The target is the small subunit of a clathrin adaptor complex from Ordospora. The site lies where a helical patch meets a strand and its flanking loops.

Target sequence: MIKKIYGFSSSGETRLKRTYESSLSDEDIKEIVLSHVEKNIVDGKQMVVFNRFGDIFIAFVAENENGMYVLSLINNLMSIYDRFFSKVCELHFIYNFKETHLILDNYIVNGKCISSDAFEVIKQVECMR

The starting design, a 63-residue minibinder with two helices joined by a loop: QRSAEEKKREIAKLKDQLEALEEFVEDGEYDDPDDDGDVDYLFDIISKIKKRIKEIEEELEEN

A model of the two together, with the target as the first chain:
Amino acid sequence: MIKKIYGFSSSGETRLKRTYESSLSDEDIKEIVLSHVEKNIVDGKQMVVFNRFGDIFIAFVAENENGMYVLSLINNLMSIYDRFFSKVCELHFIYNFKETHLILDNYIVNGKCISSDAFEVIKQVECMR
Amino acid sequence: QRSAEEKKREIAKLKDQLEALEEFVEDGEYDDPDDDGDVDYLFDIISKIKKRIKEIEEELEEN
Repeated sequence: MIKKIYGFSSSGETRLKRTYESSLSDEDIKEIVLSHVEKNIVDGKQMVVFNRFGDIFIAFVAENENGMYVLSLINNLMSIYDRFFSKVCELHFIYNFKETHLILDNYIVNGKCISSDAFEVIKQVECMR
Repeated sequence: QRSAEEKKREIAKLKDQLEALEEFVEDGEYDDPDDDGDVDYLFDIISKIKKRIKEIEEELEEN
């Protein structure tokens, strides 16, 4: 189960946030990610999986999931954003808050990925705009 | 440099973002009811959008 999605800038500012179940704090996630910049998966009671996309880090906090699967969810989410925005950047998470959260909510529901098809996710979001 | 019509369209889009965000806050869909940081995050985004609208409005006044 994905418990939390947390995106933040290299300066530590929140850019994307969804909590499905109580988990690690924003500050704990940032500390883990920034202490382990050479990794993508940090094991623990709750596993932290993350990747860097330009000036943005995207982290998923997961429990009872395969780390490589969770990493693929992160990479696919960012691929969806890149397709929707024709190359997503930090400012989209500020000034296009509606779209960034609609995309996320059509991708993962209650900590579970509900669609692996980027075109399906984007189509649903464009119908709801 | 953007035209006045493009700037006005950006303002309208930002106001739509602001309305959607304020509606999200009013519905009480906080991720964690014990974490006041979620409220602060949402209000920070609201503030940034309002500031951007003001900046574009000032650009229209200067032209």

All structures and outcomes here are computed predictions, not measurements. Mutations are always in the binder, and the residues they touch are the target's. Each variant is built on and compared with the working design, the best so far.

Are A20R, L21H and F24A harmful or helpful, given that these first-helix positions touch target Lys98, Phe97 and Arg18, respectively? Very harmful, by prediction. No reliable pose emerges. Polar groups and a lost ring may spoil a nonpolar face, but no single mutation can be blamed.

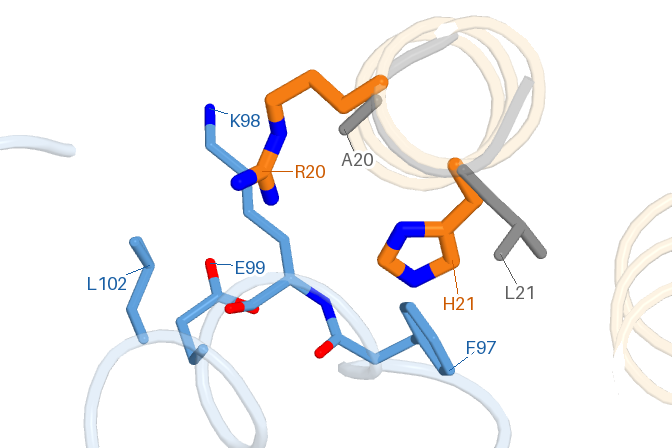
L21H and A20R overlaid on the earlier pose near target Phe97 and Lys98, with old side chains gray, new ones orange and target residues blue. Here and below, any dashes link polar atoms that lie close in one sampled model; the description keeps to bonds found in a majority of the models.

What does I49L do to engagement, where the second-helix isoleucine grazes target Ile94 and Tyr95? Predicted engagement is far weaker. The binder cannot be placed with confidence, and such light contacts do not explain the loss in this sequence.

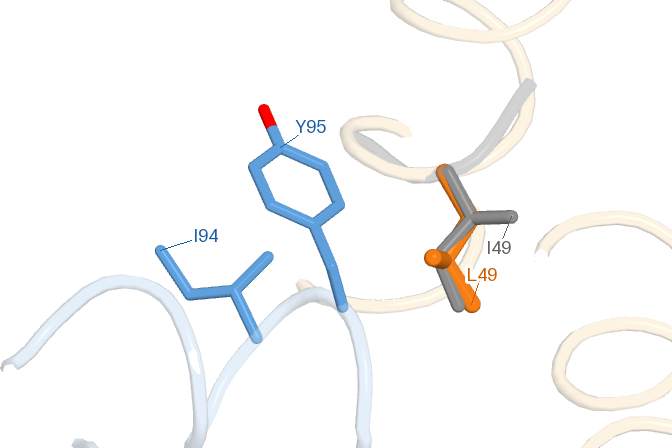
I49L overlaid on the earlier pose, beside target Ile94 and Tyr95.

Binder Gln17 rests against target Tyr95 and Asn96 and hydrogen-bonds to Glu99 and the backbone of Phe97 and Lys98, while binder Arg52 leans on Tyr95. Should Q17N with R52K bind worse? No, it is predicted to bind better, and becomes the working design. Asn17 keeps those hydrogen bonds and packs against Asn96 and Lys98; Lys52 still meets Tyr95. The shorter amide may fit the backbone better, though either mutation could be responsible.

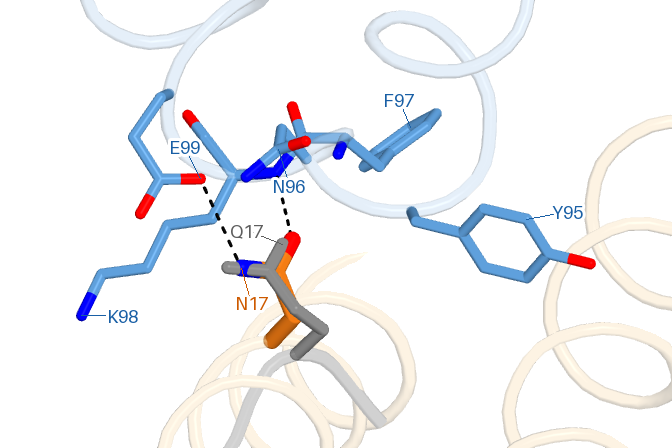
Q17N beside target Tyr95 through Glu99.

Is L21A, which trims a leucine lying against target Phe97, harmful or helpful? Helpful, in the prediction, and it is carried forward. Ala21 still touches Phe97. Binder Asn17 trades its Glu99 hydrogen bond for one to the Tyr95 backbone, while binder Phe24 reaches His101 and Tyr41 reaches Leu16. A smaller side chain probably lets the helices settle around Phe97.

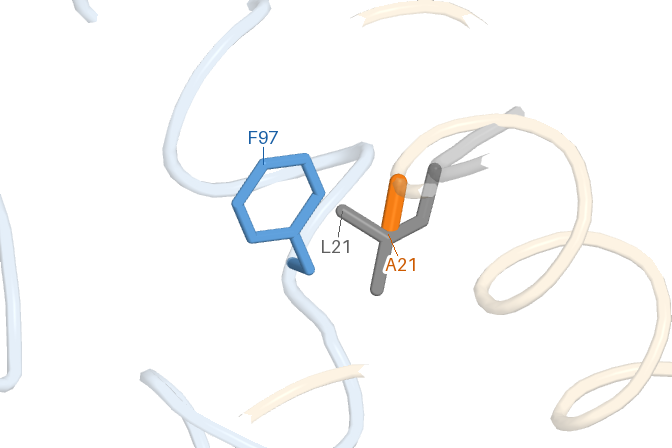
L21A beside target Phe97.

Binder Lys13 and Asp40 have no steady partners, Phe24 touches target Phe97 and His101, and Lys48 touches Ile94 near the positive Arg15. What follows from K13Y, F24M, D40R and K48L? Stronger predicted engagement, so all four join the working design. Tyr13 packs against and hydrogen-bonds to Asn96 and Glu99, Met24 and Leu48 retain the earlier packing, and Arg40 finds no partner. Added contacts and relief of charge repulsion may both contribute.

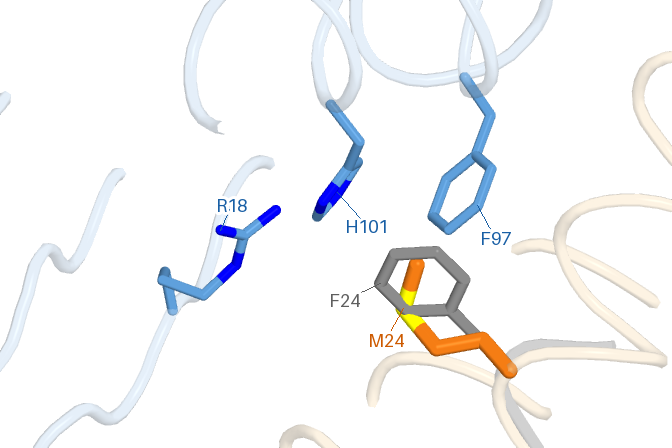
F24M with target Arg18, Phe97 and His101.

Binder Tyr13 hydrogen-bonds to target Asn96 and Glu99, and Tyr30, in the loop, to Arg18 and Asp105. Should Y13F with Y30I bind worse? No, predicted binding is about the same, and the working design stands. Phe13 keeps only packing against Asn96, and Ile30 has no lasting contact. Both hydroxyls seem dispensable, perhaps because water can replace them.

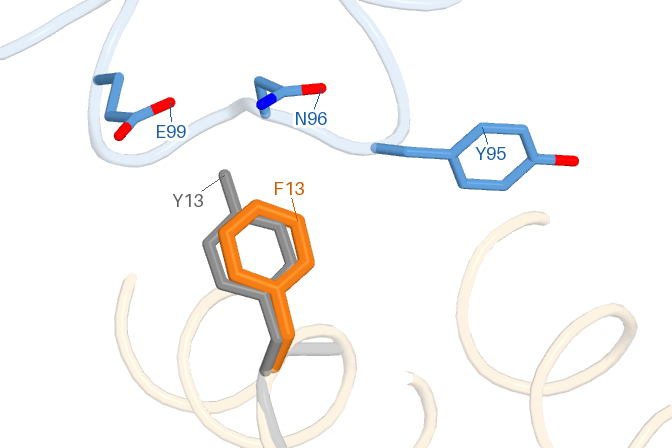
Y13F with target Tyr95, Asn96 and Glu99.

Do N17S and L48W harm or help, where the asparagine bonds to the backbone of target Tyr95, Phe97 and Lys98 and the leucine covers Ile94? They do great harm to the modelled complex, leaving no dependable pose. Serine may be too short to bridge that backbone, or tryptophan too bulky beside Ile94.

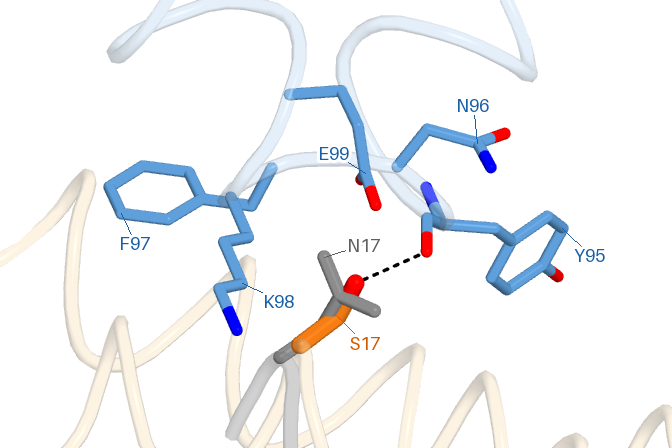
N17S beside target Tyr95 through Glu99.

Binder Tyr41, on the second helix, lies across target Thr14 through Lys17, Phe97 and His101, hydrogen-bonding to the last; Tyr30 holds Arg18 and Asp105. How do Y30E and Y41Q affect engagement? It is predicted to be much weaker. Glu30 has no steady partner, and Gln41 bonds instead to target Tyr6, Thr14 and Glu27. These polar contacts probably cannot replace a ring spanning strand and helix, though Glu30 may share the blame.

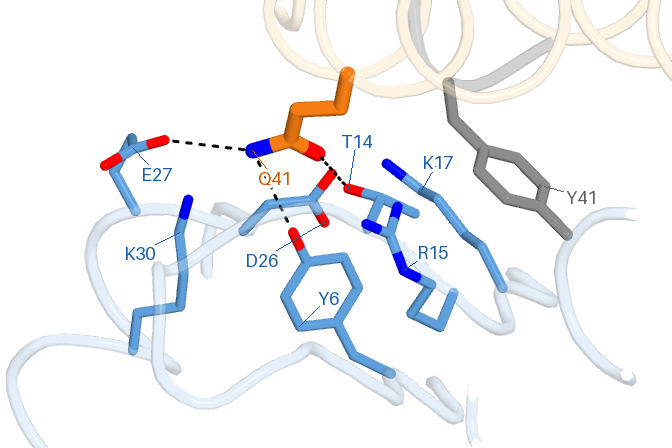
Y41Q with target Tyr6, Thr14, Asp26 and Glu27.

Should Y30G alone, removing the side chain that meets target Arg18 and Asp105, bind worse? No, computed binding is about level, and the mutation is not kept. Gly30 just brushes Thr19, and binder Asp32 and Asp34 lose contacts too, suggesting that these loop interactions contribute little.

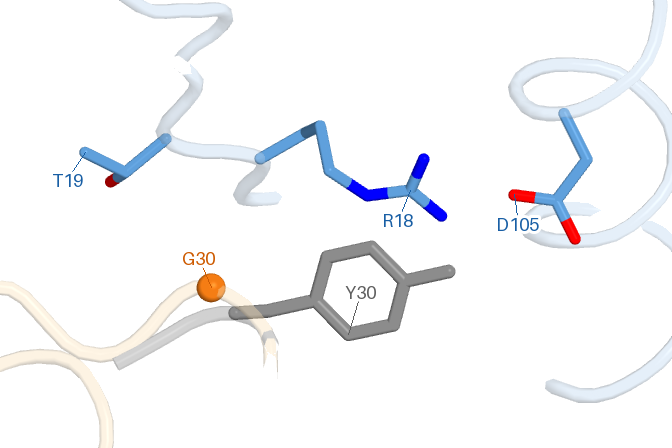
Y30G with target Arg18, Thr19 and Asp105.

Are Y30K, Y41E and L48A harmful or helpful, replacing both those tyrosines and the leucine on target Ile94? The predicted harm is large. Lys30 makes no stable contact, and Ala48 shifts to Tyr95. Glu41 forms a salt bridge with Lys17 but leaves Phe97 and His101 and sits near the negative Asp26. Losing the ring at 41 is again a plausible cause, though not isolated.

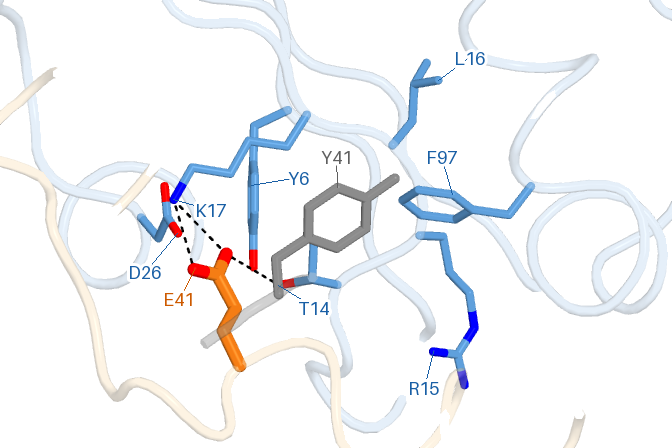
Y41E with target Thr14, Lys17, Asp26 and Phe97.

Binder Asp32 touches target Lys4 and Thr19, Tyr41 spans strand and helix, and Lys52 meets Tyr95. What comes of D32N, Y41W and K52R? Little change in predicted engagement, and the working design stays. Asn32 loses its partners, while Arg52 retains Tyr95. Trp41 gives up His101 but still covers Thr14 through Lys17 and Phe97, so aromatic packing probably matters more than the hydroxyl.

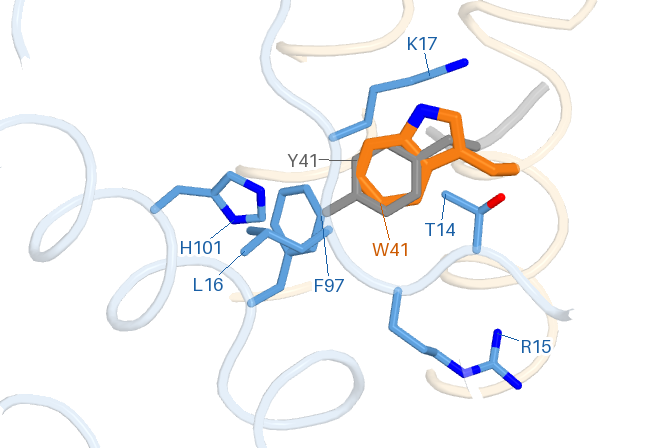
Y41W with target Thr14 through Lys17, Phe97 and His101.

Should A21S with I45V bind worse, when both original residues touch target Phe97 and the isoleucine also touches Ile94? Yes, far worse, by prediction. Both new residues meet Phe97, but Val45 misses Ile94, and binder Asn17 loses its bond to the Tyr95 backbone. A hydroxyl in nonpolar surroundings, a shortened side chain, or both may loosen the core.

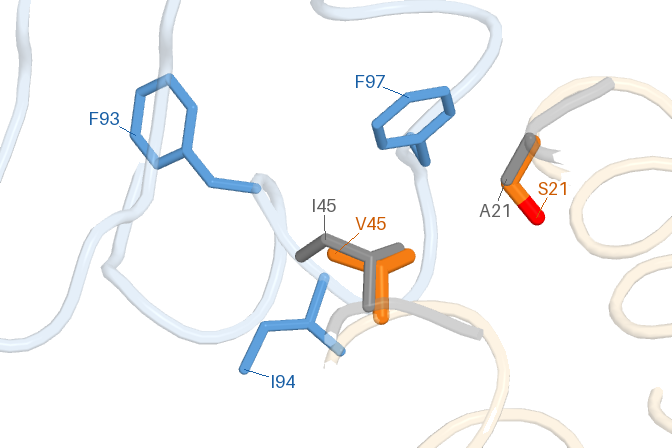
I45V and A21S with target Phe93, Ile94 and Phe97.

Is L14A, shortening a first-helix leucine on target Tyr95, harmful or helpful? Neither; it is computed as roughly neutral and is not adopted. Ala14 has no regular contact, so this packing appears to be peripheral.

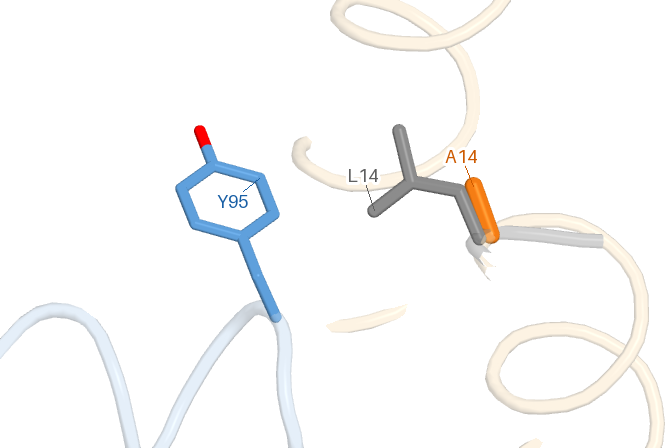
L14A beside target Tyr95.

Binder Ala20 touches target Phe97 and Lys98, Asp35 pairs with Lys4 and Lys17 near the negative Asp26, and Leu42 rests on Phe97. What do A20R, D35F and L42I do to engagement? The prediction is weaker engagement. Arg20 adds a salt bridge to Asp105, but Phe35 exchanges its salt bridges for packing against Thr19, and Ile42 scarcely reaches Phe97. The losses may outweigh the gains.

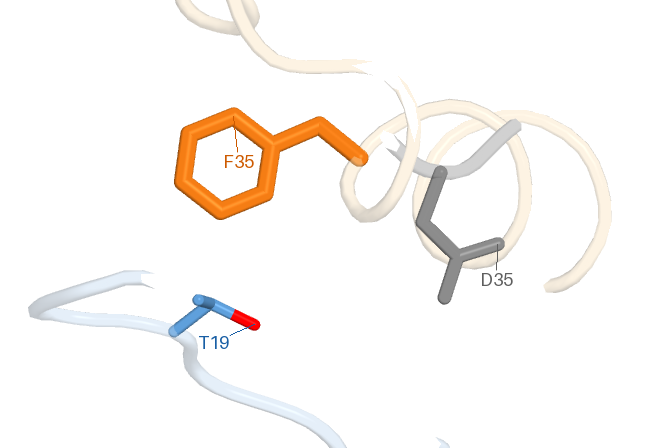
D35F near target Thr19, with the old binder overlaid on the new pose.

Should A20G with I45M bind worse, given the alanine on target Phe97 and Lys98 and the isoleucine on Ile94 and Phe97? Yes, modelled binding is much worse. Met45 keeps both partners, but Gly20 only skims Phe97, and binder Asn17 loses its Tyr95 bond. Glycine may destabilize the helix, or flexible methionine may fit less snugly.

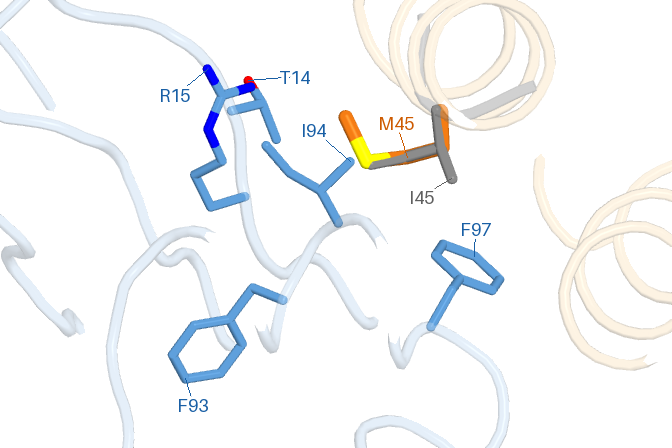
I45M with target Phe93, Ile94 and Phe97.

Binder Asp31 now lacks a steady partner, Gly37 grazes target Lys17 and Asp26, and Ile49 grazes Ile94 and Tyr95. Are D31M, G37S and I49L harmful or helpful? Helpful, as predicted, and all are kept. Met31 brushes Thr19, Ser37 hydrogen-bonds to Lys17, Leu49 settles on Tyr95, and binder Tyr30 gains a backbone-to-backbone bond with Thr19. Better anchoring to the strand may contribute. Since I49L alone fares badly in the starting design, its effect seems to depend on the surrounding sequence.

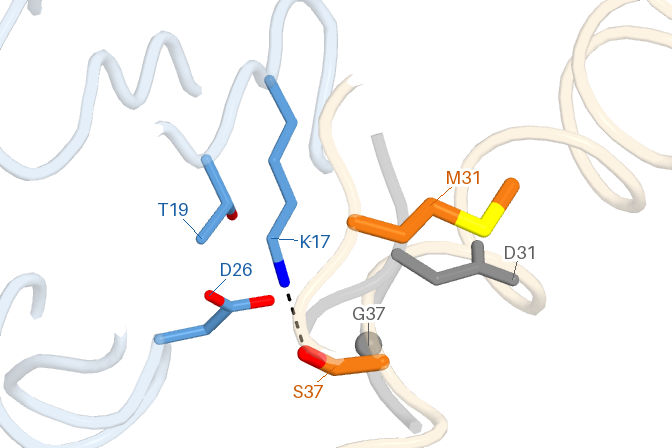
G37S and D31M with target Lys17, Thr19 and Asp26.

This last variant is the best overall and is predicted to be far better than the start. It carries K13Y, Q17N, L21A, F24M, D31M, G37S, D40R, K48L, I49L and R52K.

Final sequence: QRSAEEKKREIAYLKDNLEAAEEMVEDGEYMDPDDDSDVRYLFDIISLLKKKIKEIEEELEEN

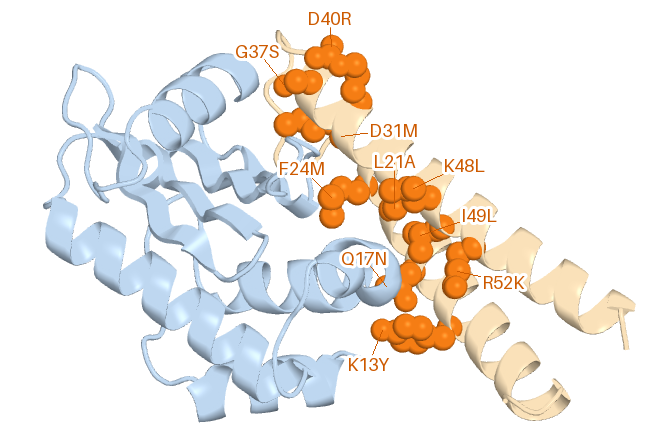
The final complex, with the target pale blue, the binder pale orange and side chains changed from the start as orange spheres.

The predictions favor a close nonpolar fit around target Phe97: alanines at binder positions 20 and 21, leucine at 42 and isoleucine at 45, with leucine at 48 covering target Ile94. They also favor asparagine at 17 to bond with the target backbone, and an aromatic ring at 41 to span strand and helix. Binder Ser37 and Asp38 supply polar partners for target Lys17, while positions 13, 14 and 30 are more forgiving. The changes to avoid, though seen only in combinations, are glutamine or glutamate at 41, serine at 17, glycine or arginine at 20, polar residues at 21, valine or methionine at 45, and tryptophan or alanine at 48.